A lone arginine stands out among the small, polar and hydrophobic side chains that line this site on a Bet v I/Major latex protein domain-containing protein from Mesangiospermae. Facing it is a 67-residue minibinder, which meets the target mainly through its second helix. All structures and binding effects here are predicted, and none has been measured.

Target sequence: MRRQEKGQVKVKIGVEVIWRALAKDFKSVVPSSIPNLVKDVEMLEGDGGFGTVYLFNFGPGVPNMSYQKEKIVEFDESQHRIALQVIEGGRLDVGFTFHKATFQLTATGDSETMVDLKVDFETESQETNATGGMIKSVVAFTQALETFLLK

Starting binder: MLEIDIKFTPESRKKFNEMSKNNISPAQLKAEIEATIYMGYDQGYPLSSIAKIVKEEYGVDVELREQ

Co-folded model of the target and the binder:
């Protein structure tokens, strides 16, 4: 049964700057924002838009996962929406049958953006995971990204 | 809901400062530590094991409590 968790982060960064980080610059921005968690991101397919496949190589602090492949399954430049779905490894090796994270950006000022976050997921068993925490890792990533960009 | 309380000691502050010298600000490092914690939590990893991982990888002590 597919489940969903949602969250929000208001960042002190203009919408086009954070959009470029999540879209065009994603490969470099992720390991720059959380370098001990994600050592490297490789682009295996695509050009950074819809259908792009990224390989995430995790650091030693990530339990039970050494890598994860994610595909861009939603990409809308005009709406500033991007979604990445796990297609191999990572979450799928530790009891998930589906995992997709969505970022929806809305400008709230010249240097301010509301980031609406959503995680859609499904697990093999009813009680394999703690409740209420799925979205929080994405929230924390977004906060690390903000802090990196404001350097 | 998970409460996170990051504790600094002289030893953990030294490790934290070393991590900051690797081109990561203190605020960015704290956010990364939280991301690490929630990735373990989302897998149903025991809270004590998560705290141990954080200590090993970042040199800081954390208190983790479920509400």
């Amino acid at each position: 049964m597919r489940r969903q968790e949602k969250g929000q982060v208001k960042v002190k960064i203009g919408v086009e700057v954070i959009w470029r980080a999540l879209a065009k610059d994603f490969k470099s921005v992720v390991p720059s924002s959380i370098p001990n968690l994600v050592k490297d991101v490789e682009m295996l397919e695509g050009d950074g838009g819809f259908g792009t496949v990224y390989l995430f190589n995790f650091g030693p602090g990530v339990p039970n996962m050494s890598y994860q492949k994610e595909k861009i399954v939603e990409f809308d430049e005009s709406q500033h929406r991007i979604a990445l779905q796990v297609i191999e490894g990572g979450r799928l090796d530790v009891g998930f049958t589906f995992h997709k994270a969505t970022f929806q950006l809305t400008a709230t000022g010249d240097s301010e953006t509301m980031v609406d976050l959503k995680v859609d997921f499904e697990t093999e068993s009813q009680e394999t995971n703690a409740t209420g925490g799925m979205i929080k890792s994405v929230v924390a990533f977004t906060q690390a990204l903000e802090t990196f960009l404001l350097k | 809901m998970l409460e996170i309380d990051i504790k600094f000691t002289p030893e953990s502050r030294k490790k934290f400062n070393e991590m900051s010298k690797n081109n990561i600000s203190p605020a960015q490092l704290k956010a990364e530590i939280e991301a690490t914690i929630y990735m373990g939590y989302d897998q149903g990893y025991p809270l004590s094991s998560i705290a141990k991982i954080v200590k090993e990888e970042y040199g800081v002590d954390v208190e983790l409590r479920e509400q």

Each trial makes mutations in the binder and is compared with the parent sequence, the best design up to that point.

Do A to D at position 27, E to Y at position 32 and Y to S at position 41 bring about stronger binding than that of the parent sequence? No, predicted binding weakens sharply, and the variant cannot be placed reliably. In helix 2, the binder's E32 had hydrogen-bonded to the backbone of target N36 and L37. A rigid ring may fit that loop poorly, though the other mutations could share the blame.

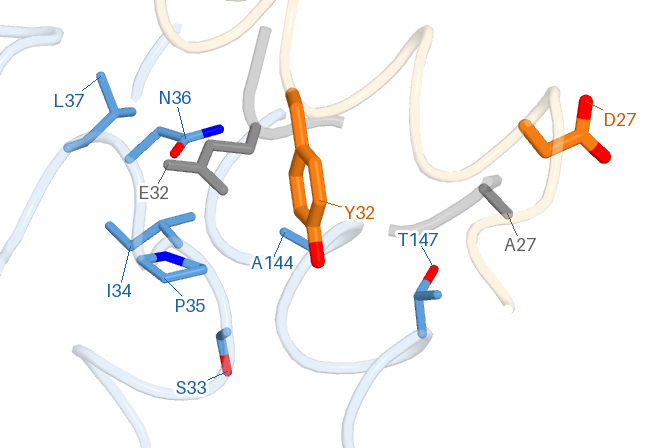
E to Y at position 32 and A to D at position 27 near target N36, L37 and T147, with old side chains gray, new ones orange and target residues blue. The close-ups each come from a single predicted structure, whose polar contacts are dashed; only those that persist from model to model count as bonds in the text.

Does the variant with A to W at position 31, Y to W at position 38 and M to D at position 39 weaken or strengthen the association? It is predicted to weaken it greatly, leaving no dependable bound structure. Binder A31 had nestled against target Q143 and A144, Y38 against target K136 and S137, and M39 against target L37 and F58. Tryptophans may crowd the target helix, while aspartate brings charge to a greasy patch.

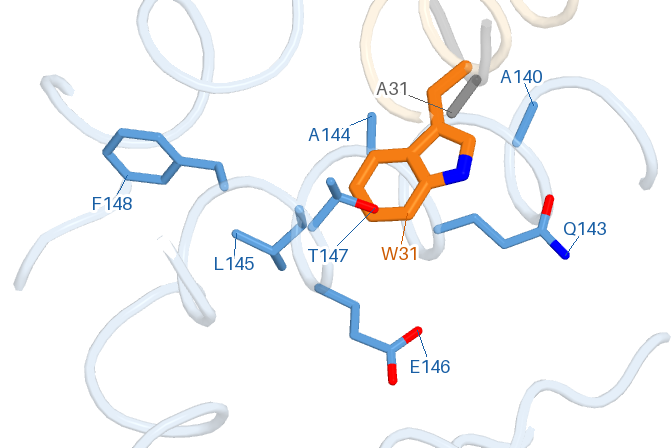
A to W at position 31, laid onto the parent's pose, near target A140, Q143, A144 and T147.

Would A to S at position 31, M to L at position 39 and E to D at position 57 be considered affinity-maturing? No, they severely erode predicted affinity, and the binder's placement becomes uncertain. Each looks mild, but a hydroxyl beside target A144, a branched chain beside target F58 or a shorter reach toward target P60 could disturb a close fit.

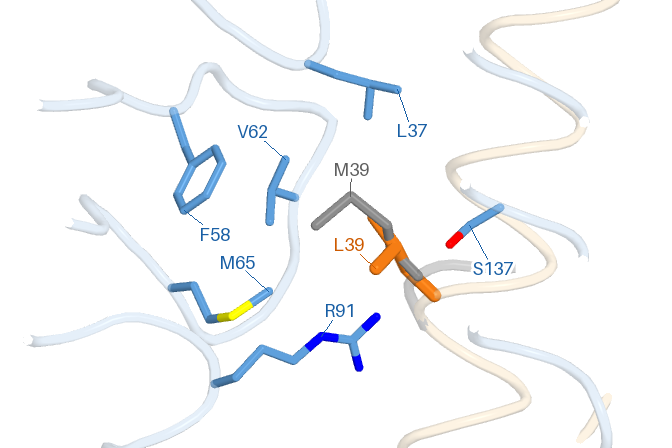
M to L at position 39 near target L37, F58 and V62.

Would the variant with M to L at position 19, E to M at position 32 and Y to W at position 41 bind less well than the parent sequence? No, it is predicted to bind better, and it becomes the parent sequence. Binder M32 gives up glutamate's hydrogen bonds but lies along target I34, P35, N36 and L37, suggesting that this largely hydrophobic loop suits a flexible nonpolar chain. The binder's W41 only grazes the target, its L19 in helix 1 makes no lasting contact, and its T36 gains a hydrogen bond to the backbone of target G61. The gain belongs to the mutations as a set.

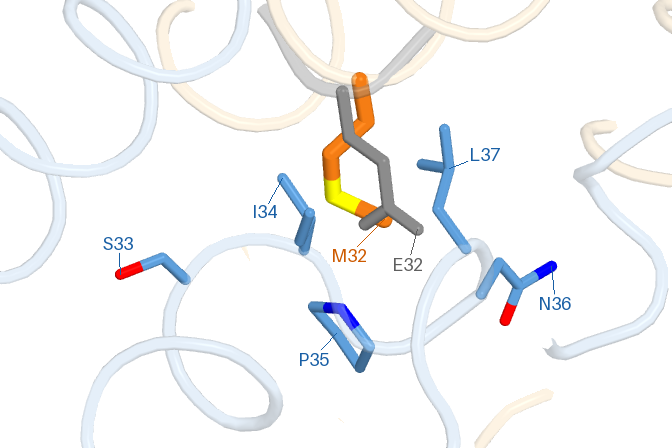
E to M at position 32 beside target I34, P35, N36 and L37.

Would T to N at position 36, G to S at position 44 and Y to S at position 45 help or hurt the interaction? They are expected to hurt it badly, and no trustworthy complex emerges. Binder T36 had supplied the bond to target G61, and Y45, in the loop after helix 2, had rested on target P63 and N64. Losing a ring against proline may be costly, as may losing glycine's flexibility next door.

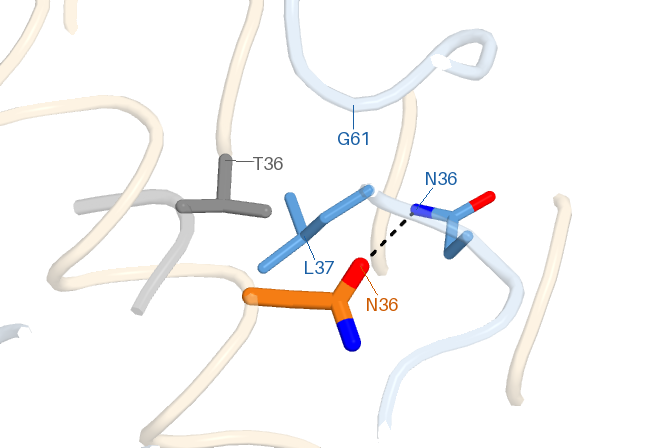
T to N at position 36 near target N36, L37 and G61.

Is binding lost with I to F at position 24, E to F at position 34 and E to S at position 57? Yes, predicted binding declines steeply. Binder F24 still meets target P35, F34 loses an already faint contact, and S57 hydrogen-bonds to the backbone of target P60 instead of leaning on that residue. Elsewhere, binder A31 parts from target Q143 and binder Q43 loses its bond to target N64. These modest shifts hardly explain so large a drop.

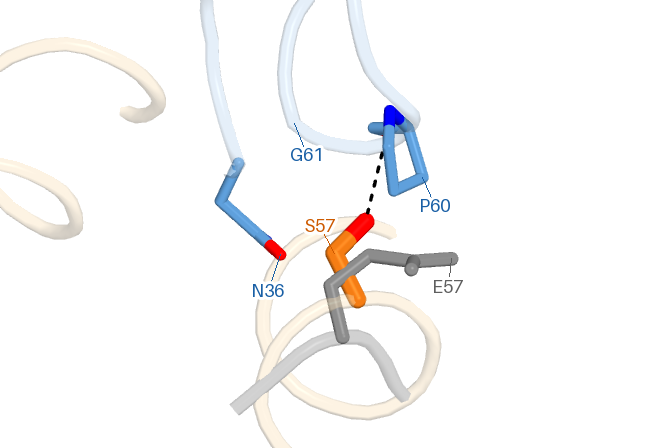
E to S at position 57 near target N36, P60 and G61.

Do T to Y at position 36 and Y to I at position 58 bring about stronger binding? No, computed binding is far weaker, with no clear docking arrangement. Tyrosine is probably too long to reproduce the bond from binder T36 to target G61, and isoleucine removes the helix 3 ring that lay against target N36.

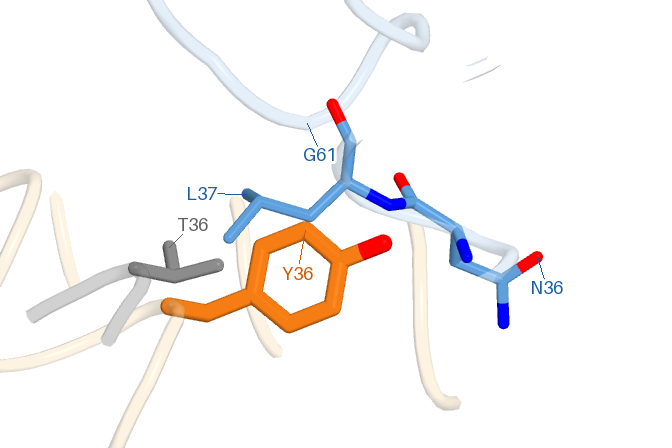
T to Y at position 36 near target N36, L37 and G61.

Does the variant with S to N at position 25 and Q to D at position 28 weaken or strengthen the association? It weakens the predicted association greatly, and its position on the target is unresolved. Binder S25 had been peripheral, but Q28 had hydrogen-bonded to target K151 and the backbone of target S32 and S33. Aspartate is shorter and its side chain cannot donate a hydrogen bond, a plausible reason for the loss.

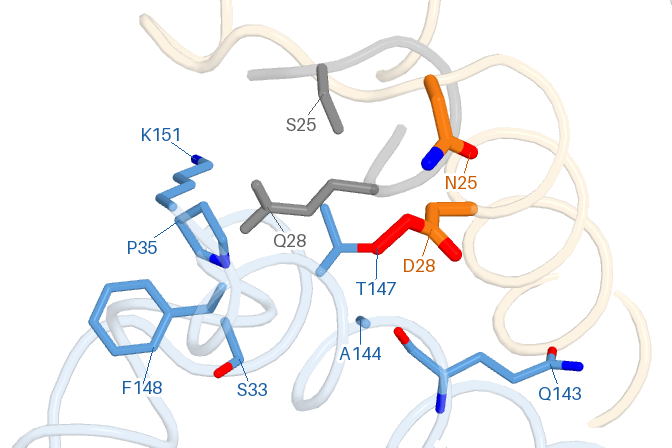
Q to D at position 28 and S to N at position 25 near target S33, T147 and K151.

Would A to Y at position 27, Y to T at position 45 and E to I at position 57 count as affinity-maturing? No, modelled affinity erodes heavily. Binder Y27 merely brushes target T147, as alanine did, while T45 no longer reaches target P63 and N64. Binder I57 stays against target P60 but loses a backbone hydrogen bond to target N36. Contacts along helix 2 also shift, apparently without making up for these losses.

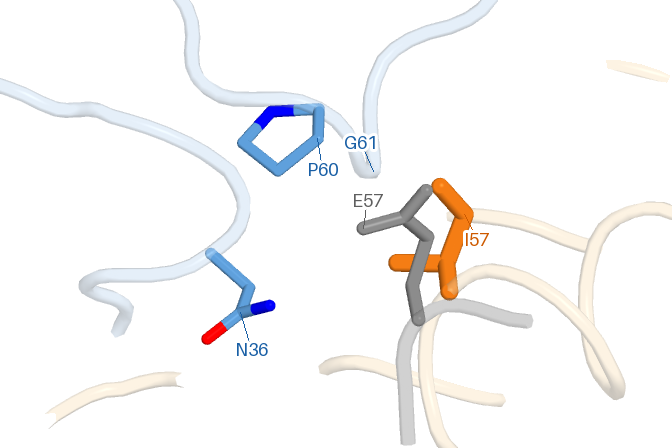
E to I at position 57 near target N36, P60 and G61.

Would the variant with A to L at position 27, M to N at position 39 and E to W at position 57 bind less well than the parent sequence? Yes, it is predicted to bind far less well, with no reliable bound geometry. Binder M39 had touched target V62, a hydrophobic neighbor that probably suits asparagine poorly. Tryptophan may also be too bulky beside target P60.

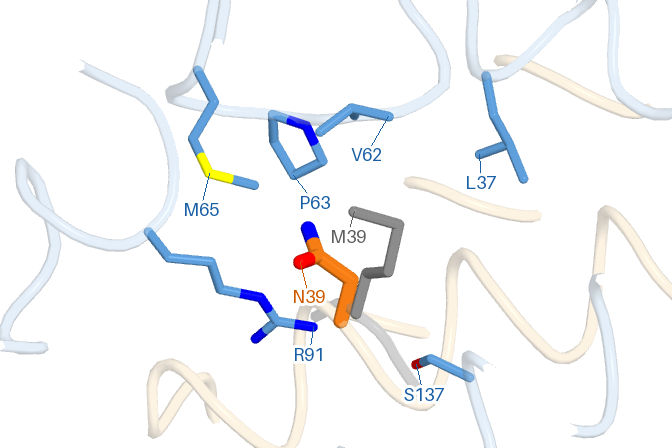
M to N at position 39 near target L37, V62 and P63.

Would D to E at position 42 and E to Q at position 57 help or hurt the interaction? They are predicted to help, and both are carried forward. Binder E42 keeps the salt bridge to target R91 and the contact with M134. It trades target G133 and a bond to the M134 backbone for contact with target F96 and a hydrogen bond to S137, so the extra methylene may provide useful reach. Binder Q57 remains against target P60 but loses the backbone bond to target N36. Neither mutation is tested alone.

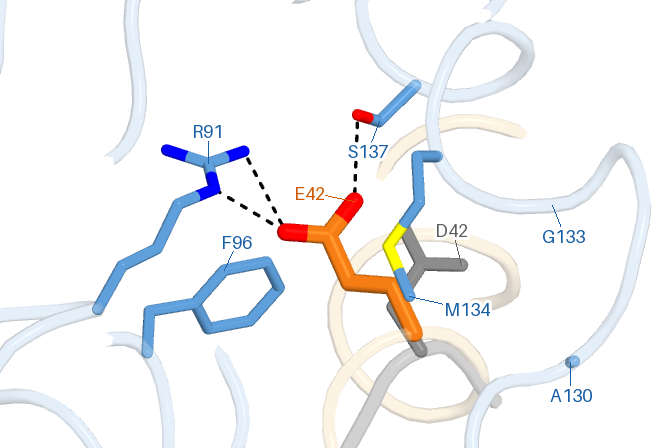
D to E at position 42 among target R91, F96, M134 and S137.

Is binding lost with L to I at position 29, A to L at position 35 and V to A at position 62? No, predicted binding is gained, and this variant becomes the parent sequence. Where alanine scarcely reached the target, binder L35 meets target I34, L37, S137, A140 and F141, apparently filling a mostly hydrophobic hollow. Binder positions 29 and 62 make no persistent contact before or after, though they could matter indirectly. The binder's Q57 also gains a hydrogen bond to target N36.

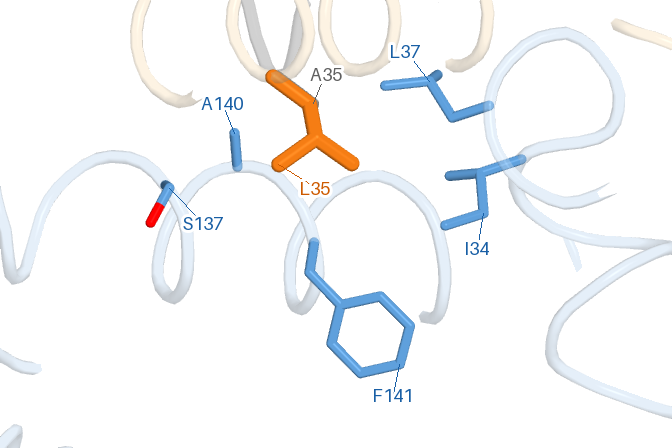
A to L at position 35 among target I34, L37, S137, A140 and F141.

Do F to P at position 8, M to E at position 32 and Q to E at position 57 bring about stronger binding? No, predicted binding weakens. Binder E32 gains a bond to the backbone of target N36 but lets go of target P35, and binder E57 lacks glutamine's bond to target N36. Neutral side chains seem preferable around this loop, although the proline, away from the interface, could affect the binder's fold.

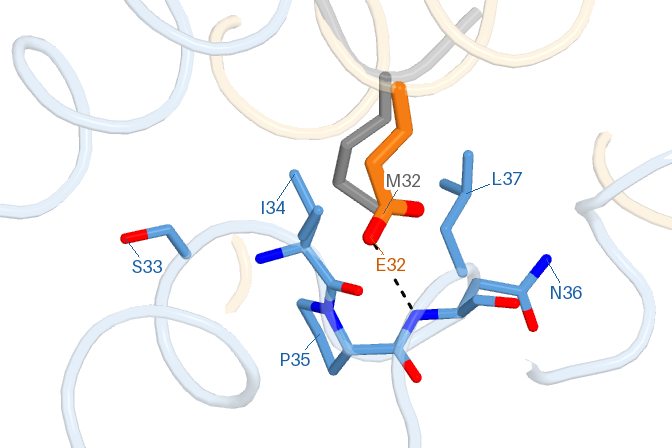
M to E at position 32 beside target I34, P35, N36 and L37.

Does the variant with I to A at position 24, M to Q at position 32 and Q to A at position 57 weaken or strengthen the association? It is expected to weaken it greatly. Binder Q32 keeps methionine's neighbors and adds a bond to the target backbone, so its contacts do not explain the fall. The alanines show clearer losses: binder A24 no longer holds target P35, and A57 drops the bond to target N36.

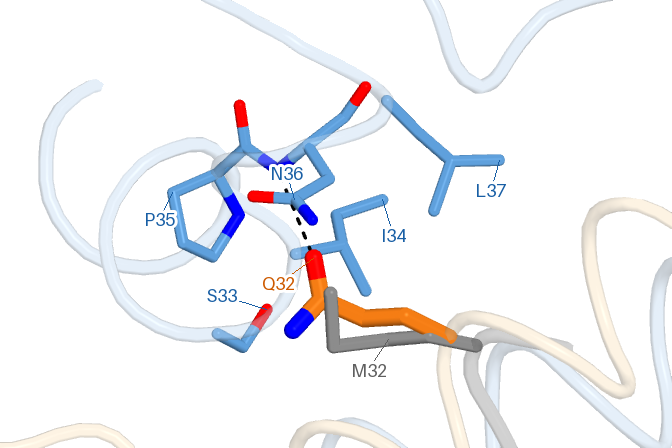
M to Q at position 32 beside target I34, P35, N36 and L37.

Would M to I at position 32 and Y to S at position 45 be considered affinity-maturing? No, they erode computed affinity. Binder I32 retains only target I34, suggesting that hydrophobicity without reach is not enough. Binder S45 just skims target N64, and binder T36 and Q43 lose their bonds to the backbone of that same target loop.

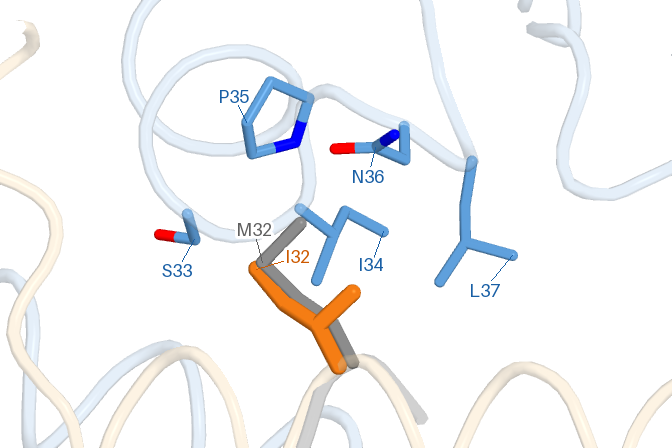
M to I at position 32 beside target I34, P35, N36 and L37.

Would the variant with E to H at position 34 and E to L at position 66 bind less well? No, it is predicted to bind about as well, and the parent sequence is kept. Binder position 34 only grazes target A140 with either residue, and position 66, in strand 2, loses a faint contact with target N129. Both appear to lie at the margin of the interface.

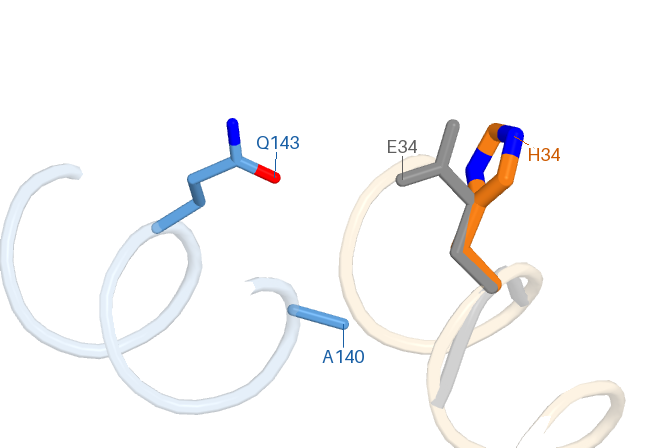
E to H at position 34 near target A140 and Q143.

Would S to R at position 25, L to P at position 35 and E to K at position 42 help or hurt the interaction? They are predicted to hurt it severely, and no convincing complex forms. Proline removes the binder's well-seated L35 and probably distorts helix 2. Lysine puts a positive charge where binder E42 had paired with target R91, likely turning attraction into repulsion.

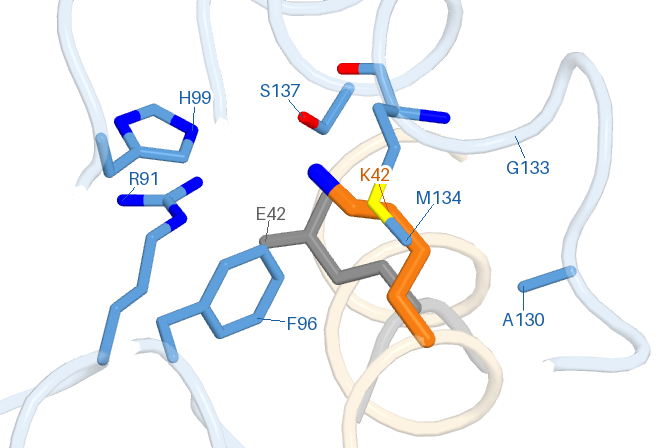
E to K at position 42, laid onto the parent's pose, near target R91, F96, M134 and S137.

Is binding lost with Q to N at position 28, M to E at position 32 and Q to E at position 57? Yes, modelled binding declines sharply. The two glutamates again cost position 32 its contact with target P35 and position 57 its bond to target N36. Binder N28 bonds to the backbone of target S33 and A144 but misses target S32 and F148. The drop exceeds that of the earlier trial restoring both glutamates, hinting that length matters at position 28, though that trial also changed position 8.

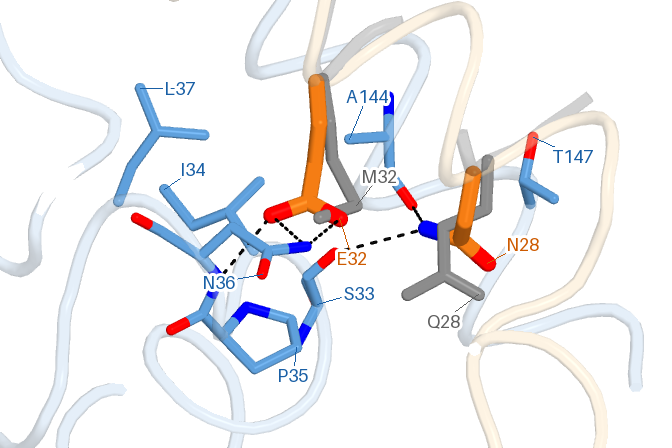
Q to N at position 28 and M to E at position 32 near target S33, P35, N36 and A144.

Which design comes out best overall? It is the variant that introduces L35, and it is predicted to bind far better than the start. It carries the new binder residues L19, I29, M32, L35, W41, E42, Q57 and A62.

Final binder: MLEIDIKFTPESRKKFNELSKNNISPAQIKAMIELTIYMGWEQGYPLSSIAKIVKEQYGVDAELREQ

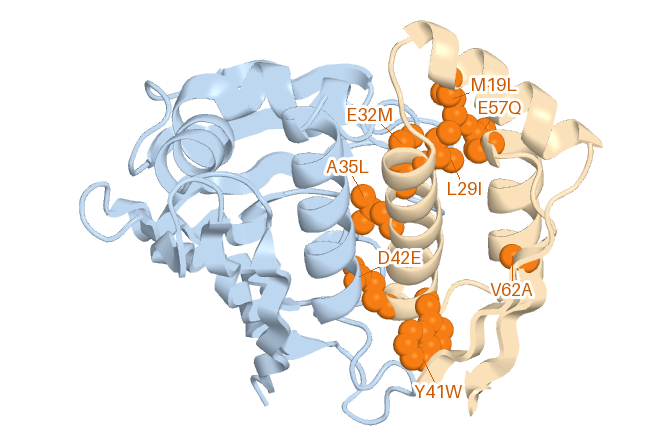
The whole final complex, with the target pale blue, the binder pale orange and side chains that differ from the start as orange spheres.

What does this target want from a binder? Because mutations come in groups, individual roles are inferred, but the predictions favor a helix with a hydrophobic center and polar anchors at either end. In the center, they favor a long, flexible methionine at position 32 along target I34 to L37, leucine at 35 reaching target F141, a small alanine at 31 and methionine at 39. At the ends, they favor glutamine at 28 for the backbone of target S32 and S33, and glutamate at 42 for target R91. Binder T36, Q43, Y45 and Q57 hold the target loop from P60 to N64, while binder I24 and Y58 cover target P35 and N36. The predictions argue against charged or branched residues at binder position 32, bulk at 31 or 36, short polar residues at 39 or 45, a shortened side chain at 28, proline within helix 2 and a positive charge facing the target's arginine.